Biochemist: The design is a nanobody against a Tat pathway signal sequence domain protein from Phyllobacteriaceae.

Target sequence: MVGSLRRLYPASTAALLALTSFSPATALAAQTQAQSAHDISVELNKLEPLGKGCRAYVVVDNATDAAYSVLKLDIVLFRPDGVIDRRIAIDLGPLPANKKDVKTFDLEATPCSQIGSMFVNDVLECKSGEQDVSDCLDRFAVSSRGPATLSK

Starting nanobody: QVQLQESGGGLVQPGGSLRLSCAASGDNFDKYTMGWYRQAPGHQRELVAVKGARGRAAYTESVKGRFTISRDNARKMVYLQMNSLKPEDTAVYYCNAAIPTRGPRLYEWEDYWGQGTQVTVSS

The predicted pose of the binder on its target:
């Protein structure tokens, strides 16, 4: 009686091999989240000390067929304790179609340690060629790789 | 190019509420970032709330959850609803309109100010 029950269990071990096929699906989730949300990504990549100030590295990835000549942003800087430190206005343009760019901005009076977060308060100007684009705040996603956050 | 006039300040007990109003005149109201600053005696003027034409508002930490900035572009009005007021909120409150101008790497802000309205929270 014992030998026939042991032979049935080898078929059960073959079914466990099907559970290992989950690995390909994990790469899909990360890719779809980043690409399906917005056509333009704006990443605060690094804050680098520069004298008494800070150099911000912003990676802008325009995954669209449209070029943008101007993308001017109103940005509020928060200290780590959440006090508003200052406002800045920056232009991320020009953004060529289907191209990733690195933009740098030097904050001469603001040490990197004083930057807790950056908040995109508004889009001040947005153009594709000479045409104004009115919905630009909705056309890009923001992210950060460092301890300072970037939000909208 | 824009002129600003605040109203709605006054004396209020701790825990009370006030609504400040700012009337703007001039062209291109929609192009300005609007904000509220405050200045207590012996302190620097501080930005407490800011709102662009379309985006979310930003608040300094000490007022977050208690103050709400809003704007009515058709009437060229900006408001600051102040709830759960504390003695520390006692200050002259200034309406601000700002628009970027030319600058070497970052754009400078051109700022326009109202005359201010006093808010006093009695202890």

How does it sit on the target?

Structural biologist: The structures and outcomes here are all computed predictions, and real binding may differ. Numbering is sequential along each chain and follows no antibody scheme. The binder's CDR2 lies by target Phe119 and Asp122, while CDR3 runs along the target strand from Arg87 to Asp91. The framework joins in, with Tyr37 hydrogen bonding to target Arg87, and Leu47 and Thr60 resting against target Ile84.

Biochemist: The first trial is Arg56→Gly, in the binder's CDR2. What happens?

Structural biologist: It outperforms the starting design in silico and is kept. The arginine lies against target Phe119 and hydrogen bonds to the backbone of target Lys152. Glycine trades these for a backbone-to-backbone hydrogen bond with target Asn121, while binder Ala58 leaves target Phe78. Glycine's flexibility may let the loop settle against the target strand.

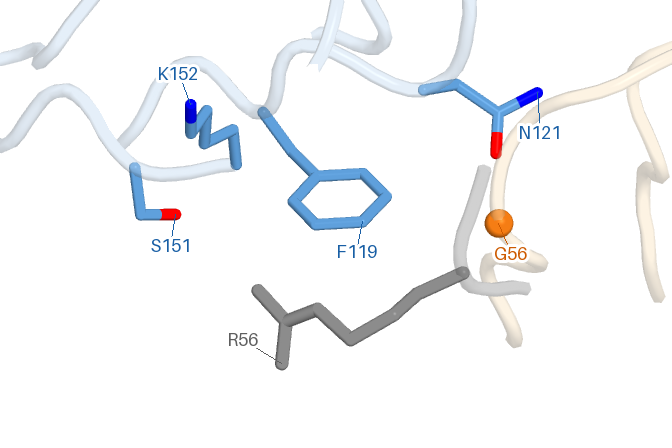
Arg56→Gly, with the old side chain in gray, the new residue in orange, and target Phe119, Asn121 and Lys152 in blue. These views use one predicted model apiece and draw its polar contacts as dashes; a bond that most other predictions lack is treated as absent in the text.

Biochemist: What about Arg54→Phe, in the same loop?

Structural biologist: That is predicted to be deleterious, so arginine stays. Both residues hydrogen bond to target Asp122 through their backbone, and phenylalanine also presses against it. A hydrophobic ring may be a poor neighbor for a carboxylate.

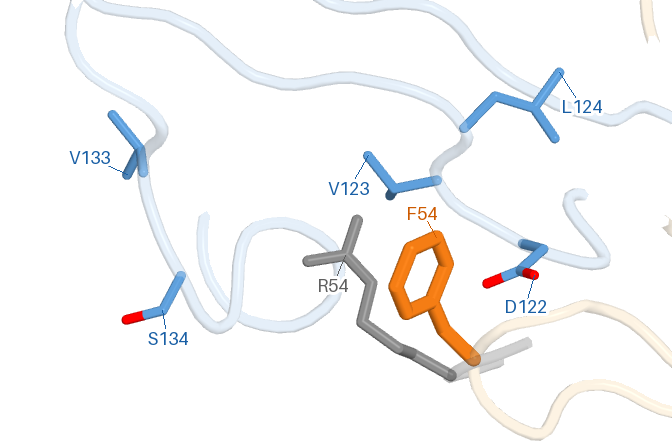
Arg54→Phe, with target Asp122, Val123 and Leu124.

Biochemist: And Ala57→Phe, further along CDR2?

Structural biologist: It underperforms the best design so far in silico and is dropped. Its backbone bond to target Asn121 survives, and binder Ala58 gains one. However, Gly55 and Gly56 lose their bonds to target Asp122 and Asn121, and Ala58 leaves target Val76. The ring seems to displace the loop without finding a contact itself.

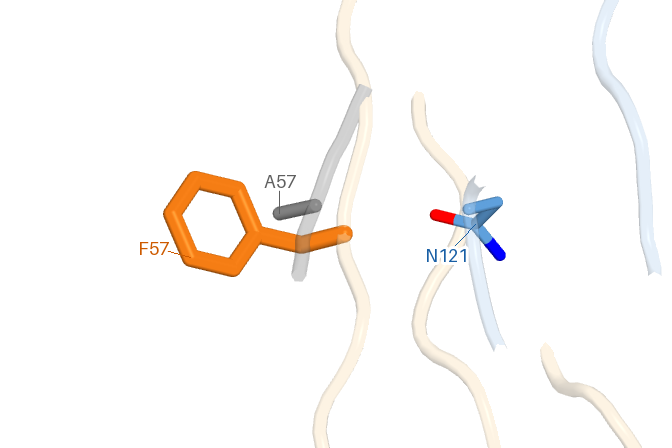
Ala57→Phe, with target Asn121.

Biochemist: How does Arg54→Asn fare?

Structural biologist: This substitution is predicted to be neutral and is not adopted. The backbone bond to target Asp122 persists, suggesting that a smaller polar residue can serve and the positive charge is dispensable.

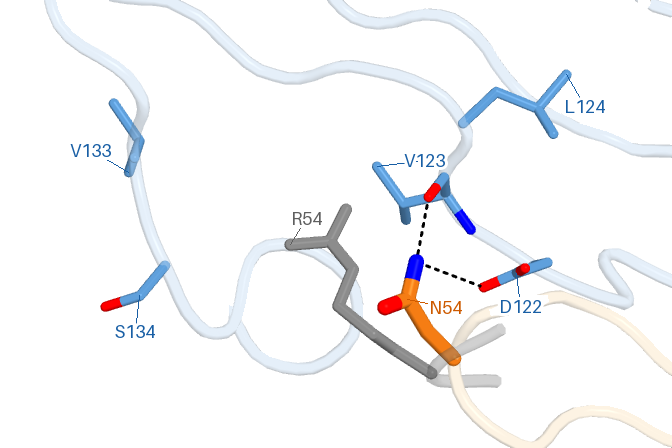
Arg54→Asn, with target Asp122, Val123 and Leu124.

Biochemist: In CDR3, what does Trp109→Phe do?

Structural biologist: It underperforms in silico, so tryptophan remains. Either ring touches target Asp74, Arg87, Ile88 and Ala89, but only tryptophan reaches target Leu124 and hydrogen bonds to the Arg87 backbone. Binder Tyr107 also loses target Asp91, though Asn96 gains a bond to target Arg87. The indole's size and its NH donor probably both matter.

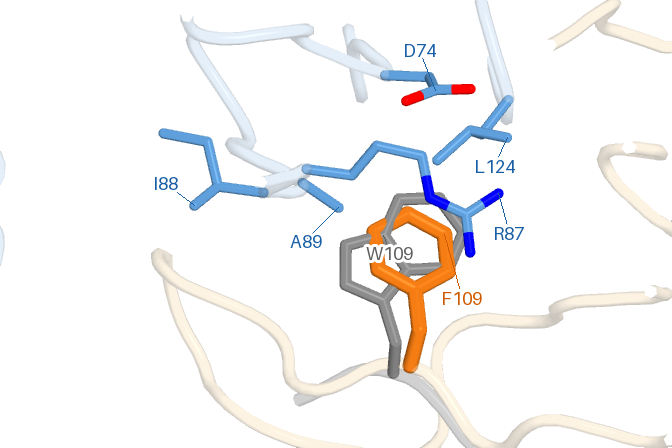
Trp109→Phe, with target Asp74, Arg87, Ile88, Ala89 and Leu124.

Biochemist: What about Arg105→Ile/Leu106→Ile/Tyr107→Val, all in CDR3?

Structural biologist: Together they are predicted to be neutral, and none is carried forward. Position 105 lets go of target Phe105, while position 106 shifts from target Ile88 and Leu107 to Phe105 and Asp106. Valine keeps the tyrosine's contact with target Ala89 but loses Lys72, Ile90 and Asp91. The backbone bonds to target Ala89 and Asp91 hold, which may explain the tolerance.

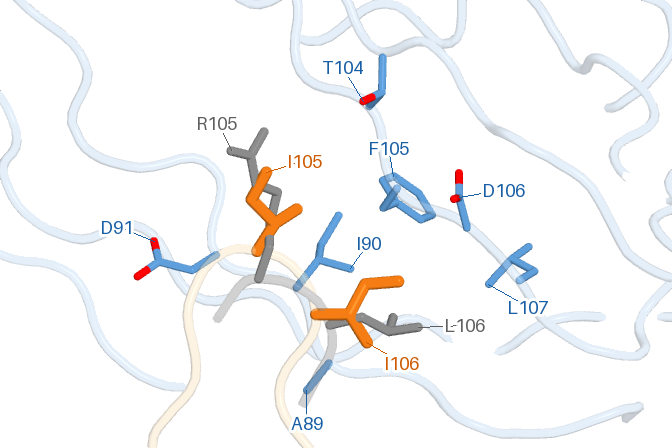
Arg105→Ile/Leu106→Ile, with target Asp91, Phe105, Asp106 and Leu107.

Biochemist: And Pro100→Tyr, earlier in that loop?

Structural biologist: It is predicted to be strongly deleterious and is discarded. Proline rests on target Leu124. With tyrosine, the binder cannot be placed reliably, so there are no new contacts to interpret. Proline's compact, rigid ring may help shape CDR3.

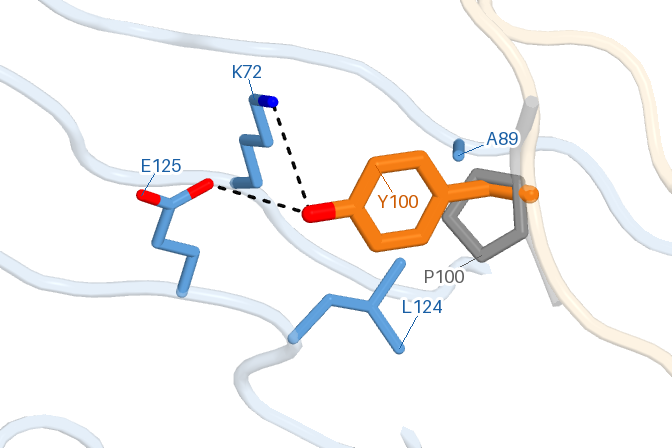
Pro100→Tyr, with target Lys72, Leu124 and Glu125.

Biochemist: Back in CDR2, what comes of Gly55→Tyr?

Structural biologist: It is predicted to be beneficial and joins the best design so far. The backbone bond to target Asp122 stays. The ring now lies against target Asp122, Val123 and Leu137, and the tyrosine hydrogen bonds to the backbone of target Ser134. Covering that hydrophobic valine and leucine plausibly supplies the gain.

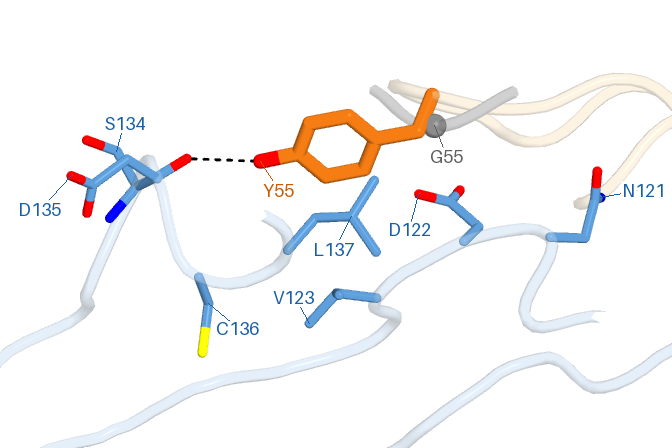
Gly55→Tyr, with target Asp122, Val123, Ser134 and Leu137.

Biochemist: Thr33→Asn/Gly52→Ser/Leu106→Met alters all three CDRs. How does it compare?

Structural biologist: The combination underperforms in silico and is set aside. Asn33 and Ser52 hydrogen bond to target Asp74 and Asp122, respectively, where their predecessors only graze the surface. Methionine adds target Ile90 and Phe105 to leucine's contacts. Yet binder Ala53 and Arg54 lose their backbone bonds to target Asp122, and Tyr55 loses target Val123. Disturbing CDR2 may outweigh the gains, though no single substitution can be blamed.

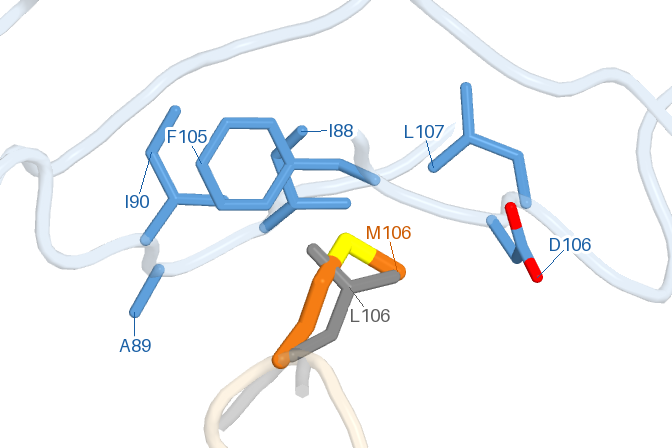
Leu106→Met, with target Ile88, Ile90, Phe105 and Leu107.

Biochemist: What does Tyr107→Leu do in CDR3?

Structural biologist: It outperforms the best design so far in silico and is retained. Leucine gives up target Ile90 and Asp91 but still touches Lys72 and Ala89, keeping the backbone bond to the latter. Binder Arg105 gains a backbone-to-backbone bond with target Asp91, so the smaller side chain may let the two chains pair more closely.

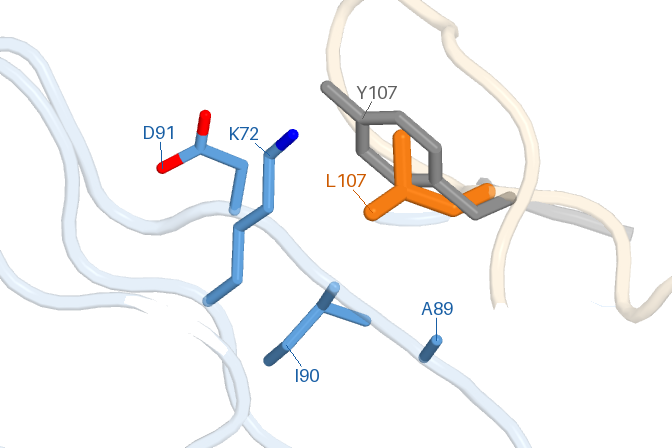
Tyr107→Leu, with target Lys72, Ala89, Ile90 and Asp91.

Biochemist: And Asp111→Glu, near the base of CDR3?

Structural biologist: The swap is predicted to be neutral, and aspartate stays. Both acids form a salt bridge with target Arg87, so either length seems acceptable. An added hydrogen bond from binder Asn96 to that arginine brings no evident advantage.

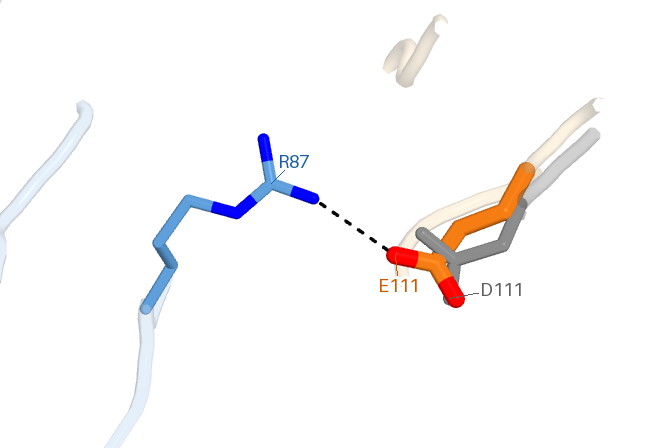
Asp111→Glu, with target Arg87.

Biochemist: In CDR1, how does Thr33→Val do?

Structural biologist: It comes out level in silico and is not taken up in this trial. Threonine only brushes target Asp74, Arg87 and Leu124, whereas the similarly sized valine sits against Asp74. Elsewhere, binder Arg105 comes near target Lys103, and those like charges might offset any gain.

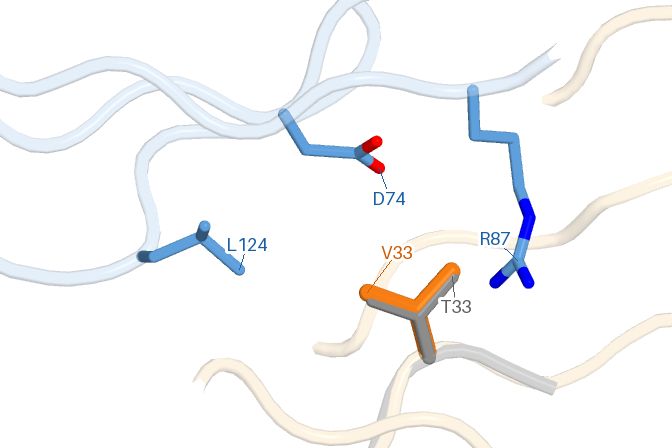
Thr33→Val, with target Asp74, Arg87 and Leu124.

Biochemist: What about Arg105→Gly in CDR3?

Structural biologist: That too is predicted to be neutral, leaving the best design so far unchanged. Contact with target Phe105 disappears, but the backbone bond to target Asp91 remains. This position appears to work mainly through its main chain.

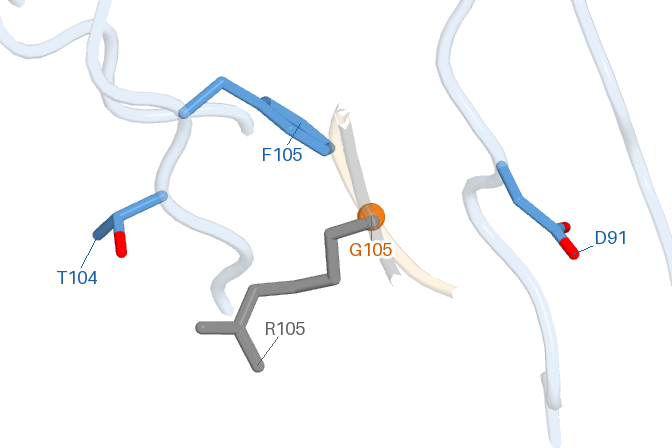
Arg105→Gly, with target Asp91 and Phe105.

Biochemist: And Arg54→Gly in CDR2?

Structural biologist: It underperforms by a wide margin in silico and is rejected. Both position 54 and Tyr55 lose their backbone bonds to target Asp122. Since arginine, asparagine and phenylalanine all preserve that bonding, glycine probably makes this part of the loop too flexible.

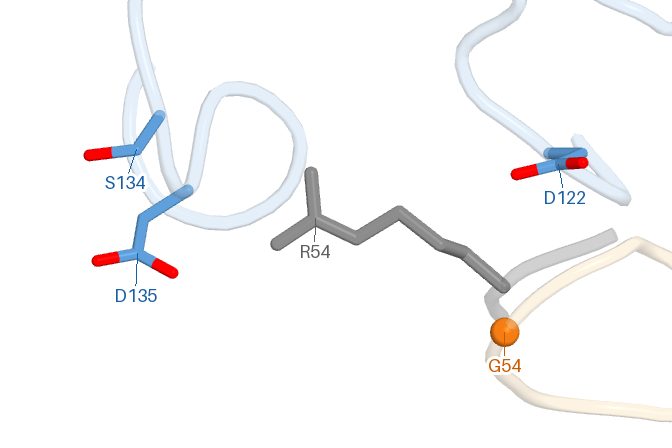
Arg54→Gly, with target Asp122, Ser134 and Asp135.

Biochemist: What happens with Thr33→Tyr in CDR1?

Structural biologist: Tyrosine is predicted to be deleterious and is not kept. Where threonine hardly reaches the target, the ring meets Asp74, Arg87, Asp122 and Leu124 and hydrogen bonds to the Val123 backbone. Binder Met34 and Lys51 gain backbone bonds to target Arg87, but Tyr37 and Leu47 lose hold of it, and Ala58 leaves target Val76. The bulk seems to shift the framework off its seat.

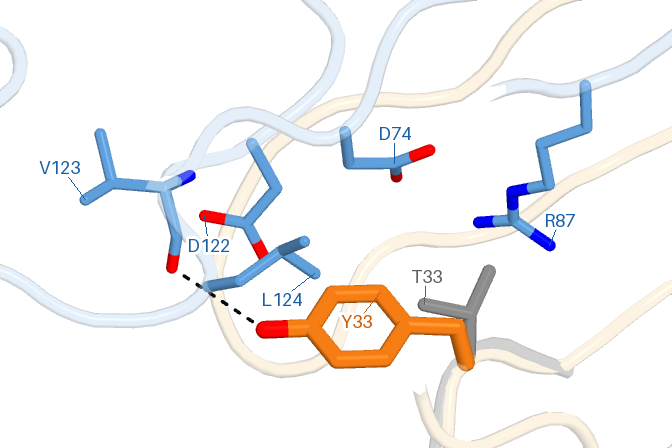
Thr33→Tyr, with target Asp74, Arg87, Asp122, Val123 and Leu124.

Biochemist: How about Thr33→Val/Pro104→Ser/Arg105→Gly, across CDR1 and CDR3?

Structural biologist: This set is predicted to be beneficial, and all three are carried forward. Val33 settles against target Asp74, and Gly105 keeps the backbone bond to target Asp91 while losing Phe105. Pro104 only skims target Asp91, and serine makes no lasting contact. Binder Leu107 now reaches target Ile90, perhaps because the loop is more pliable. The valine and glycine are each neutral alone, but serine is never tried separately, so the credit belongs to the combination.

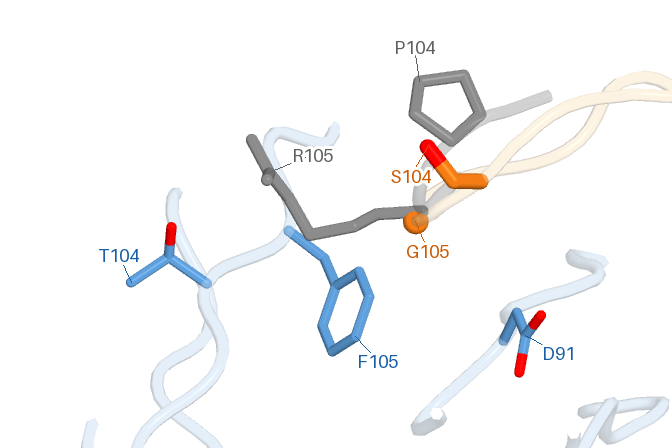
Pro104→Ser/Arg105→Gly, with target Asp91, Thr104 and Phe105.

Biochemist: What does Gly52→Arg do in CDR2?

Structural biologist: In silico it underperforms severely, so glycine stays. Glycine scarcely meets target Asn121 and Asp122. Arginine lies across target Asp122, Val123 and Leu124, hydrogen bonding to the backbones of the latter two. But binder Arg54 and Gly56 lose their bonds to target Asp122 and Asn121, and binder Leu107 loses target Ile90. The long side chain probably wedges CDR2 out of position.

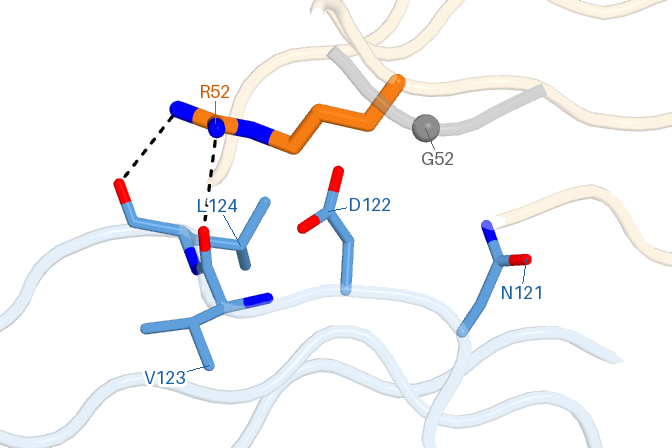
Gly52→Arg, with target Asn121, Asp122, Val123 and Leu124.

Biochemist: And Tyr55→Gly/Ala57→His/Pro100→Lys, across CDR2 and CDR3?

Structural biologist: They are predicted to be strongly deleterious together and are dropped. Removing the tyrosine uncovers target Val123 and Leu137. His57 keeps alanine's backbone bond to target Asn121, but Gly56 loses its own. Lys100 still touches target Leu124 and forms a salt bridge with Glu125, yet it crowds the target's like-charged Lys72. Earlier trials suggest all three positions are sensitive, but their shares cannot be separated.

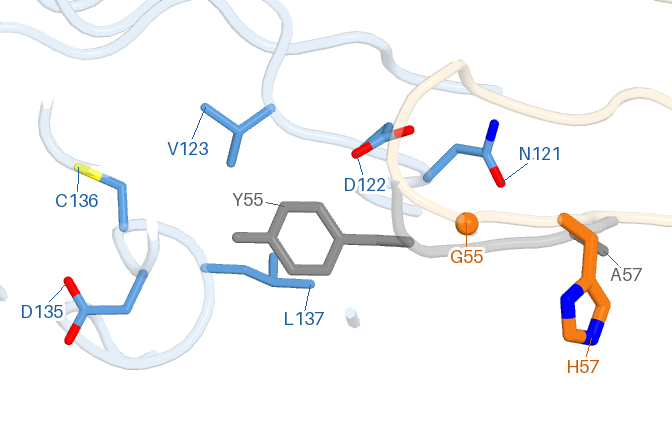
Tyr55→Gly/Ala57→His, with target Asn121, Asp122, Val123 and Leu137.

Biochemist: Which design is best overall?

Structural biologist: The one carrying Thr33→Val/Gly55→Tyr/Arg56→Gly/Pro104→Ser/Arg105→Gly/Tyr107→Leu. It far outperforms the starting design in silico, and its interface is predicted with confidence.

Final sequence: QVQLQESGGGLVQPGGSLRLSCAASGDNFDKYVMGWYRQAPGHQRELVAVKGARYGAAYTESVKGRFTISRDNARKMVYLQMNSLKPEDTAVYYCNAAIPTRGSGLLEWEDYWGQGTQVTVSS

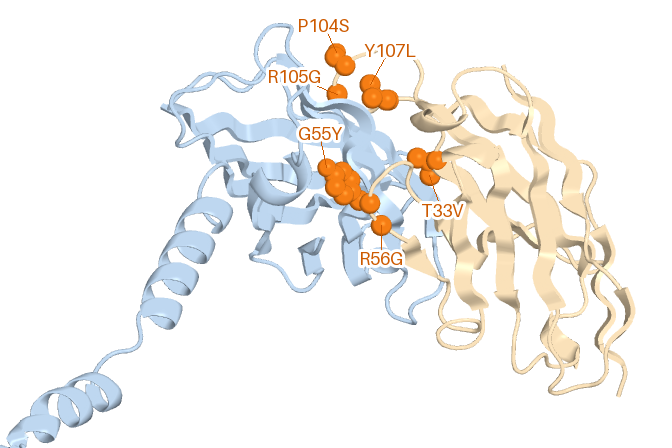
The whole final complex, with the target in pale blue, the binder in pale orange, and side chains that differ from the start as orange spheres.

Biochemist: So what does this target want from a binder?

Structural biologist: The predictions favor backbone hydrogen bonding in two places: CDR2 against target Asn121 and Asp122, and binder positions 105 and 107 against target Asp91 and Ala89. In CDR2 they prefer glycine at 52 and 56, a polar arginine or asparagine at 54, a small alanine at 57, and tyrosine at 55 to cover target Val123 and Leu137.

In CDR3 they favor Pro100 on target Leu124, leucine over tyrosine at 107, and the large, hydrogen-bonding Trp109. Either acid at 111 pairs with target Arg87, which framework Tyr37 and Leu47 also engage. Binder Val33, Ser104 and Gly105 are favored as a set.

They disfavor bulky side chains at binder positions 33, 52, 57 and 100, glycine or phenylalanine at 54, and a smaller ring at 109. Extra side-chain contacts tend not to pay in these models when they cost CDR2 its backbone bonds or dislodge the framework.